Side-chain substitutions in a minibinder against an Umezawaea protein

A phenylalanine, set in a loop just after a pair of aspartates, is the most distinctive residue of this site. It belongs to an Umezawaea protein involved in plasmid replication-relaxation, and the sequence used may be one domain of that protein.

Target sequence: MTDGFTLADRIVALLGHFPNGLTDAQIASQLRVVHDQVNSRCRTLADAGILHRDDFGRPIMNSLVTELPRAEIRTNPSHEWYWEGNVLAELVRYFEMDGWVFLRGDRIMAQRAGRLLHVESKGFPTKRSTSDSKPPHPMEQAEAWYADSLLKVLRLRQDCPDDVVGIGLPDFVCYRELLADTSETLRAMRIDVFLVRAGGRVDCVANH

Starting binder, 67 residues: SKKRERLLEHLAFLHRQRATIIRNYKALNLTDPKEKEAAKKKYKEDMAGSDQRIAKAEKLLAEVEAQ

Folding the sequences together gives this model.
């Protein structure tokens, strides 16, 4: 599974609305997921330092560990501008300049004017060889990455109907074509699109 | 004791979360009266919940220290 933390992402997004936390049962009810799956994922997230579990009483409360945005989220010139880490860094800078206060340092999750923002970002795949296999074509990988982003933002929209939800992508023709093919659906779901350019400029292009 | 140490760490976390609630509220720059009132209500609710969690943790710490 290319994203083994899809439920984890939904839990983190939900807890952004509840600084004092939620129980496993409350999370399970809100996300319509089996309690045992929520319990298992919350324990994993707590082990990773993403959640704080209050086990000094019952029920056990899960709280999101909120940290100041890290100043060290910056572009890395050792990588291409379209490397996922550089795309993320440009988007973080873009939203910080627009007054968003980040709740996490490892994702685009921020708050402004009482609203939360979630943006799923991707880079653009590069060709790579293995000794005995044909590498995947970058456009096929980009389509798979776009499909993954779509699934994640649809889940976010369902779980968080009033939040700002978007997709952030480097400005490549194949991504523009995929966006054009899905533009009416993205508009209907109120999903914003942010294109990051080689010079670091970010444009919001699907503000419907 | 081990429980005492865990409670002190828990209290430190609760105070950091309290500071975050305050910082996020103070960073709001709202002009619409309805939005300002909704944000104030949420802030009051979040602060009350934070106070309750801290008070509970402090009571538990006092009980551990009385042993």

Every structure and every verdict on binding here was computed, and none was measured.

The binder was modelled as two helices joined by a loop. On the first helix, Arg6, Leu7 and His10 gathered around the target's Phe56, while Phe13, Gln17, Ile21 and Asn24 continued along the site. The second helix faced the target's Pro19 and Asn20. Each candidate was made from the best design so far, the incumbent, and compared with it.

Candidate 1. Substituting the binder's Gln17 to Phe sharply decreased predicted affinity. In the middle of the first helix, the glutamine had hydrogen-bonded to the target's Thr66 and to the backbone of its Leu64. With phenylalanine, no reliable binding pose emerged. A bulky ring unable to form such bonds probably suited this polar spot poorly, and Gln17 stayed.

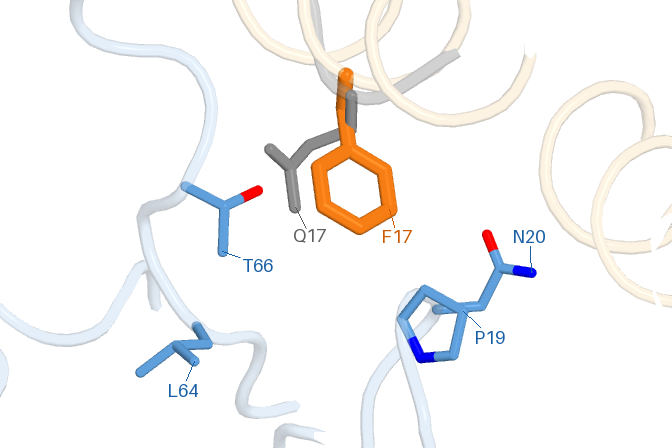
Gln17 to Phe near the target's Leu64 and Thr66, with the old side chain gray, the new one orange and target residues blue. Dashes in these pictures mark polar contacts in a single prediction; a bond that most other predictions lack is treated as absent in the text.

Candidate 2. Asp46 to Phe, on the binder's second helix, was predicted to diminish binding. Either side chain rested against the target's Pro19, and the backbone hydrogen bond with Asn20 persisted. Elsewhere, the binder's Gln17 gained a bond to the Pro19 backbone, but its Asn24, Leu30 and Lys42 lost contacts with the target's Gln111, Ala113 and His17, respectively. The larger ring may have shifted the binder's seating, and it was not kept.

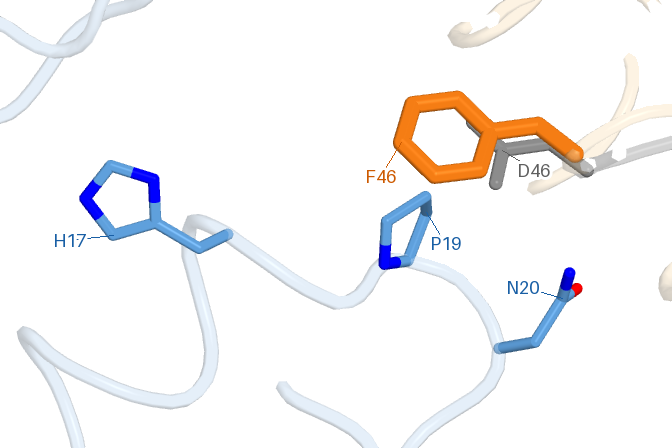
Asp46 to Phe beside the target's His17, Pro19 and Asn20.

Candidate 3. With the binder's His10 changed to Met, predicted affinity fell steeply. The histidine had hydrogen-bonded to the target's His52 and Asp54 while lying against Asp54 and Phe56. The methionine variant could not be placed with confidence. Its flexible, nonpolar chain presumably could not replace a flat ring that combined packing with polar bonding, so the incumbent stood.

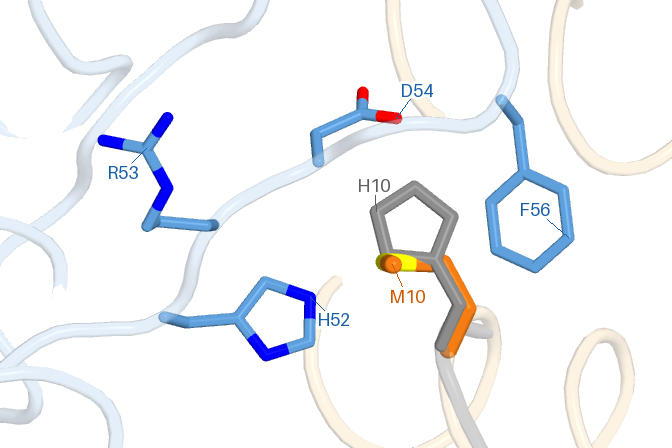
His10 to Met, overlaid on the earlier design's pose, near the target's His52, Asp54 and Phe56.

Candidate 4. Thr20 to Met, on the binder's first helix, left predicted affinity essentially unchanged. Threonine had only grazed the target's Thr66, whereas methionine reached both Thr66 and Leu68. The cost of ordering a long, mobile side chain may have offset the added nonpolar contact. The substitution was set aside.

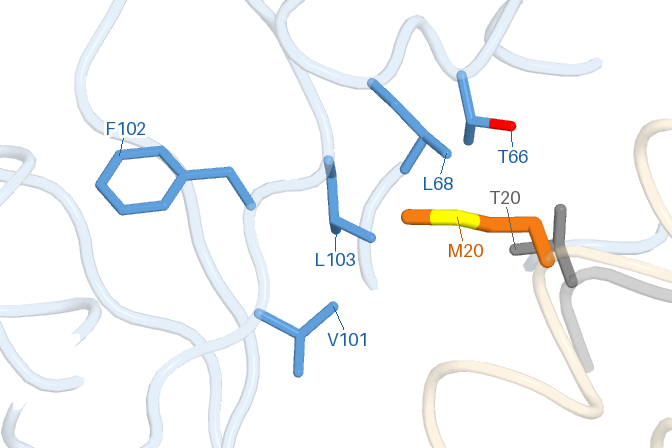
Thr20 to Met alongside the target's Thr66 and Leu68.

Candidate 5. The binder's Ile21 to Trp and Lys40 to Arg, made together, increased predicted affinity. Isoleucine had touched the target's Pro19, and the broader tryptophan covered Asn20 as well. Position 40, on the second helix, had no lasting target contact with either residue. The binder's Glu35 gained a salt bridge to the target's Arg112 and contact with Ala113, and its Lys42 met Gly114. Meanwhile its Gln17 lost its hydrogen bonds and Phe13 left the target's Ser63. An aromatic face against proline was a plausible source of the gain, but the substitutions were not tested separately. Both entered the new incumbent.

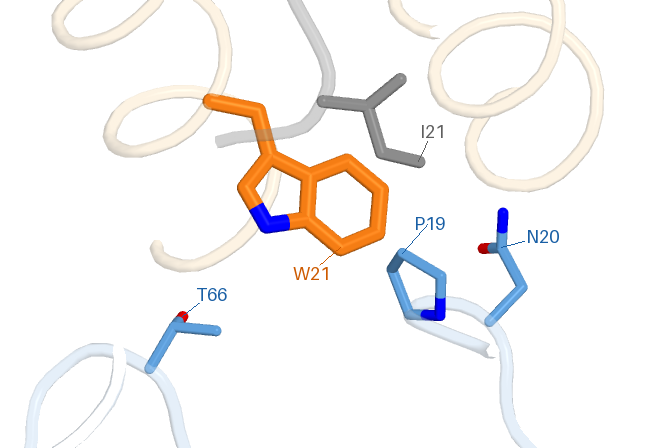
Ile21 to Trp near the target's Pro19, Asn20 and Thr66.

Candidate 6. Ser50 to Leu, on the binder's second helix, was predicted to boost binding. The position kept its backbone hydrogen bond with the target's Asn20 and added nothing, so local contacts did not explain the result. On the first helix, Gln17 bonded to the backbone of the target's Thr66, Thr20 settled against that residue, and Arg23 met Leu68. The binder's His10 lost its bond to the target's Asp54, and its Arg16 parted from Glu67. Leucine favors helices more than serine does and may have steadied the fold. It was carried forward.

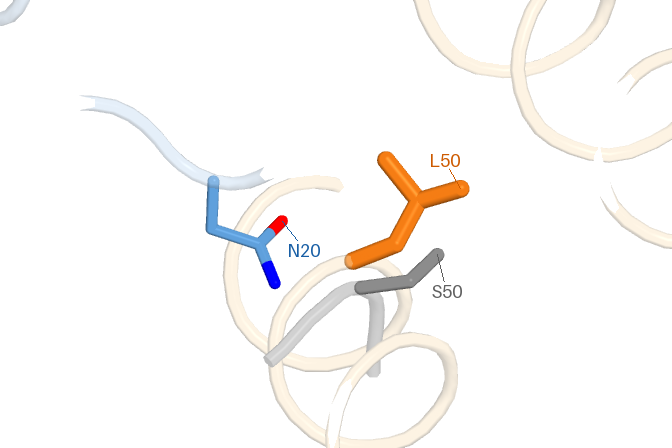
Ser50 to Leu next to the target's Asn20.

Candidate 7. Changing the binder's Lys41 to Arg made no appreciable difference to predicted binding. This second-helix position kept its positive charge and engaged the target in neither form. Elsewhere, Gln17 regained its bond to the backbone of the target's Leu64, while the binder's Arg23 slipped off Leu68. The incumbent kept Lys41.

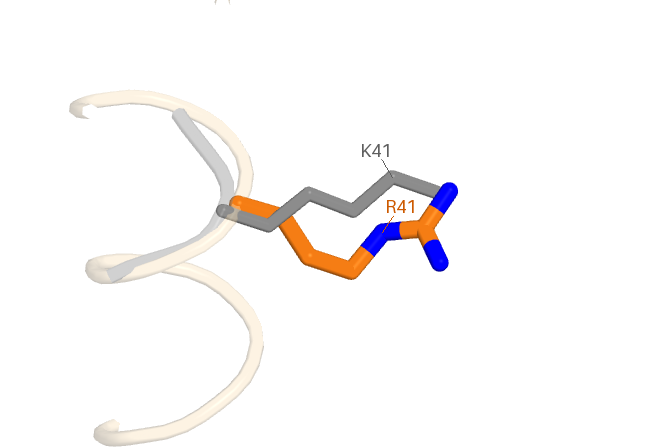
Lys41 to Arg, with no target residue close enough to be drawn.

Candidate 8. Arg53 to Tyr in the binder brought a large decrease in predicted affinity. From the second helix, arginine had lain along the target's Asn20 and hydrogen-bonded to both it and Ser63. Tyrosine yielded no dependable model of the complex. A rigid ring with a single hydroxyl probably could not bridge those residues as the guanidinium group had. Arg53 remained.

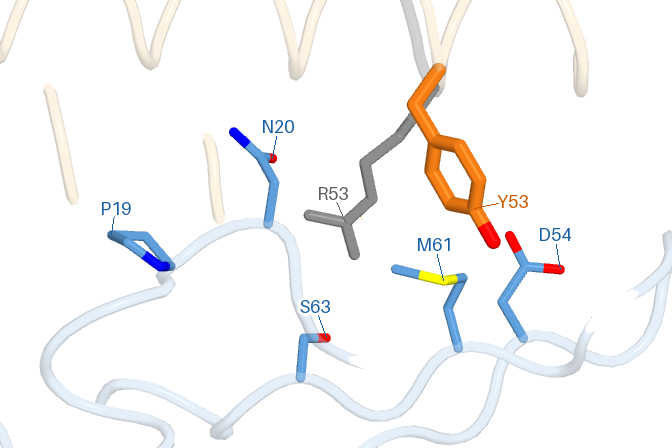
Arg53 to Tyr, superimposed on the earlier design's pose, near the target's Asn20 and Ser63.

Candidate 9. Predicted affinity held steady when the binder's Glu63 became Lys. Near the end of the second helix, neither residue made sustained contact with the target, which likely explained why even a charge reversal mattered so little. The substitution was not adopted.

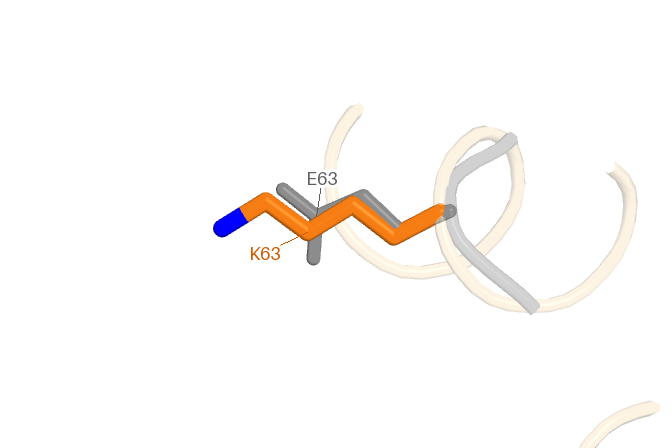
Glu63 to Lys, with no target residue near enough to appear.

Candidate 10. Pairing Phe13 to Trp with Arg53 to Lys in the binder was predicted to diminish binding greatly. Phenylalanine had sat against the target's His52 and Val65, but tryptophan touched only His52. Lysine still lay along the target's Asn20 and bonded to its backbone, yet lacked arginine's link to Ser63. The binder's Gln17 also lost its packing and backbone bond with the target's Thr66. An oversized ring, a shorter basic side chain or both could have been responsible, and neither was kept.

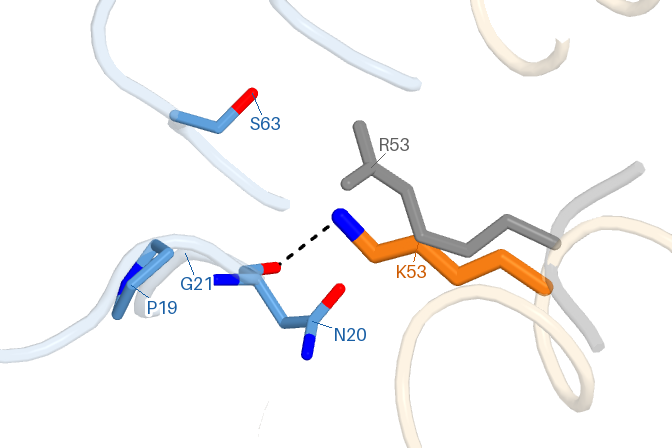
Arg53 to Lys beside the target's Asn20 and Ser63.

Candidate 11. Lys3 to Arg, near the start of the binder's first helix, had no real effect on predicted affinity. Both residues leaned on the target's Phe56, and either long, basic side chain seemed adequate beside that ring. The incumbent was unchanged.

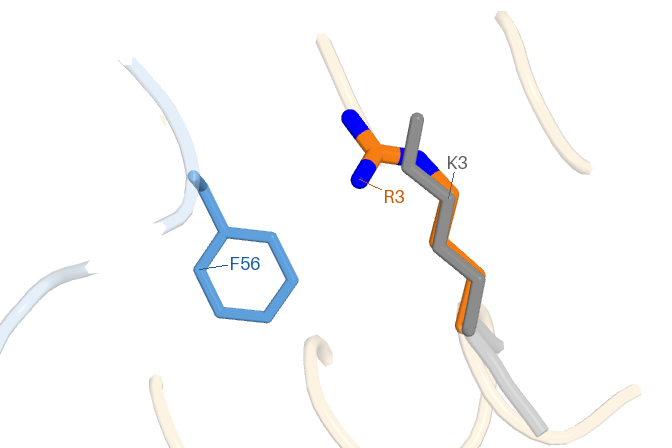
Lys3 to Arg against the target's Phe56.

Candidate 12. Turning the binder's Glu35 to Lys decreased predicted affinity. This second-helix position touched the target's Ala113 before and after, while the binder's Gln17 lost its bond to the backbone of the target's Thr66. Glutamate had paired with the target's neighboring Arg112 in candidate 5, though not steadily in this incumbent, so a positive charge there may have been repelled. Glu35 was retained.

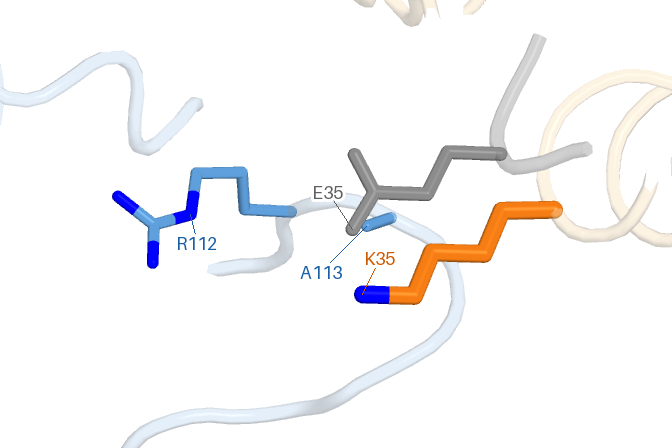
Glu35 to Lys near the target's Arg112 and Ala113.

Candidate 13. The binder's Trp21 to Leu was predicted to diminish binding severely. Tryptophan had covered the target's Pro19 and Asn20 and hydrogen-bonded to Thr66, whereas leucine held no stable contact. The binder's Gln17 traded its packing and backbone bond at the target's Thr66 for a bond to Leu64, and its Arg23 left Leu68. Renewed contacts from the binder's His10 to Asp54 and Phe13 to Ser63 did not compensate. The indole's breadth and its NH donor probably both mattered, and Trp21 stayed.

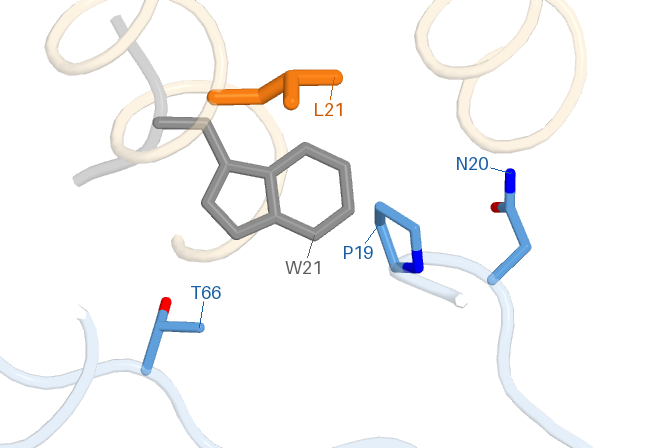
Trp21 to Leu near the target's Pro19, Asn20 and Thr66.

Candidate 14. With the binder's Thr20 substituted to Ile, predicted affinity increased. Threonine had rested on the target's Thr66, and isoleucine extended the contact to Leu68. Methionine had reached the same residues without benefit, so the compact, branched shape may have filled the space at less cost in flexibility, although the surrounding binder had also changed since then. This candidate became the incumbent.

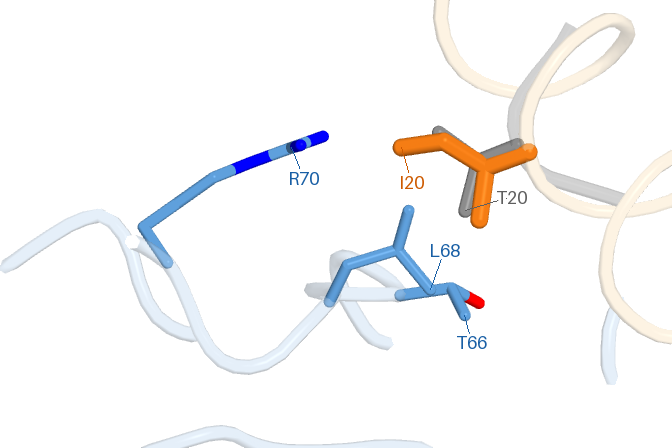
Thr20 to Ile against the target's Thr66 and Leu68.

Candidate 15. Asn24 to Arg, late in the binder's first helix, lowered predicted affinity by a wide margin. Asparagine had touched the target's Val101. Arginine added Thr66 and Leu103 and hydrogen-bonded to Gln111, so the contacts alone did not explain the loss. Crowding, or burial of a charge among nonpolar side chains, was a possible cause. Asn24 was kept.

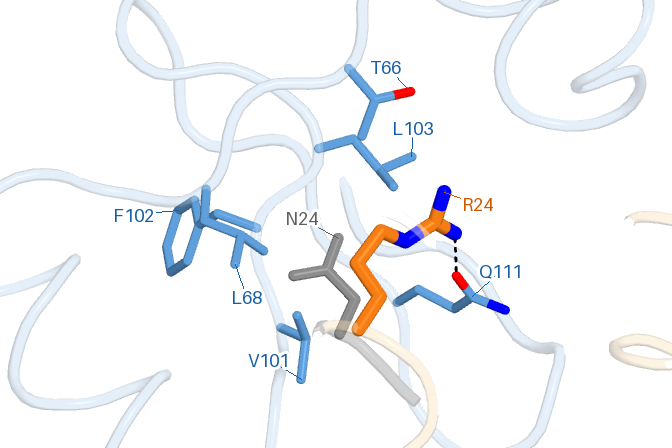
Asn24 to Arg among the target's Thr66, Val101, Leu103 and Gln111.

The best design overall was candidate 14, carrying Thr20 to Ile, Ile21 to Trp, Lys40 to Arg and Ser50 to Leu. Its interface was modelled with confidence, and its predicted affinity was far above that of the start.

Final binder: SKKRERLLEHLAFLHRQRAIWIRNYKALNLTDPKEKEAARKKYKEDMAGLDQRIAKAEKLLAEVEAQ

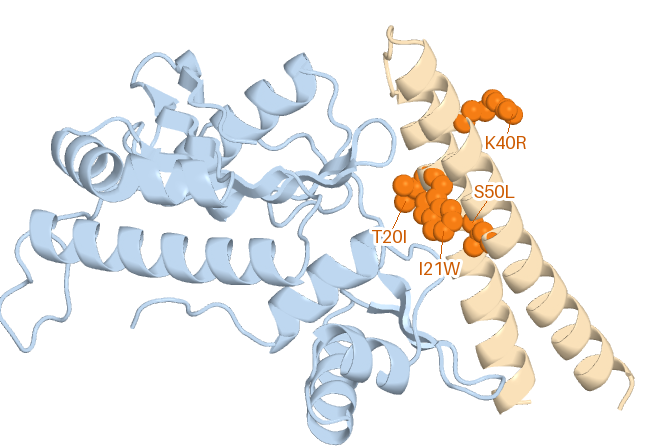
The whole final complex, with the target pale blue, the binder pale orange and side chains that differ from the start as orange spheres.

For this target, the predictions favored a binder with precise polar side chains: His10 by the target's His52 and Asp54, Gln17 at its Thr66, and Arg53 bridging its Asn20 and Ser63. They also favored a broad, hydrogen-bonding aromatic at binder position 21 over the target's Pro19, a branched nonpolar residue at 20 against its Leu68, leucine at 50, and an acid at 35 near its Arg112. The binder's Arg6, Leu7 and Leu60 surrounded the target's Phe56 but were never varied, and its Phe13 was never varied alone. Conservative substitutions at binder positions 3 and 41, and a charge reversal at 63, offered no predicted gain. The predictions argued against methionine at 10, aromatic rings at 17, 46 or 53, shrinking Trp21 to leucine, and long, positively charged side chains at 24 or 35.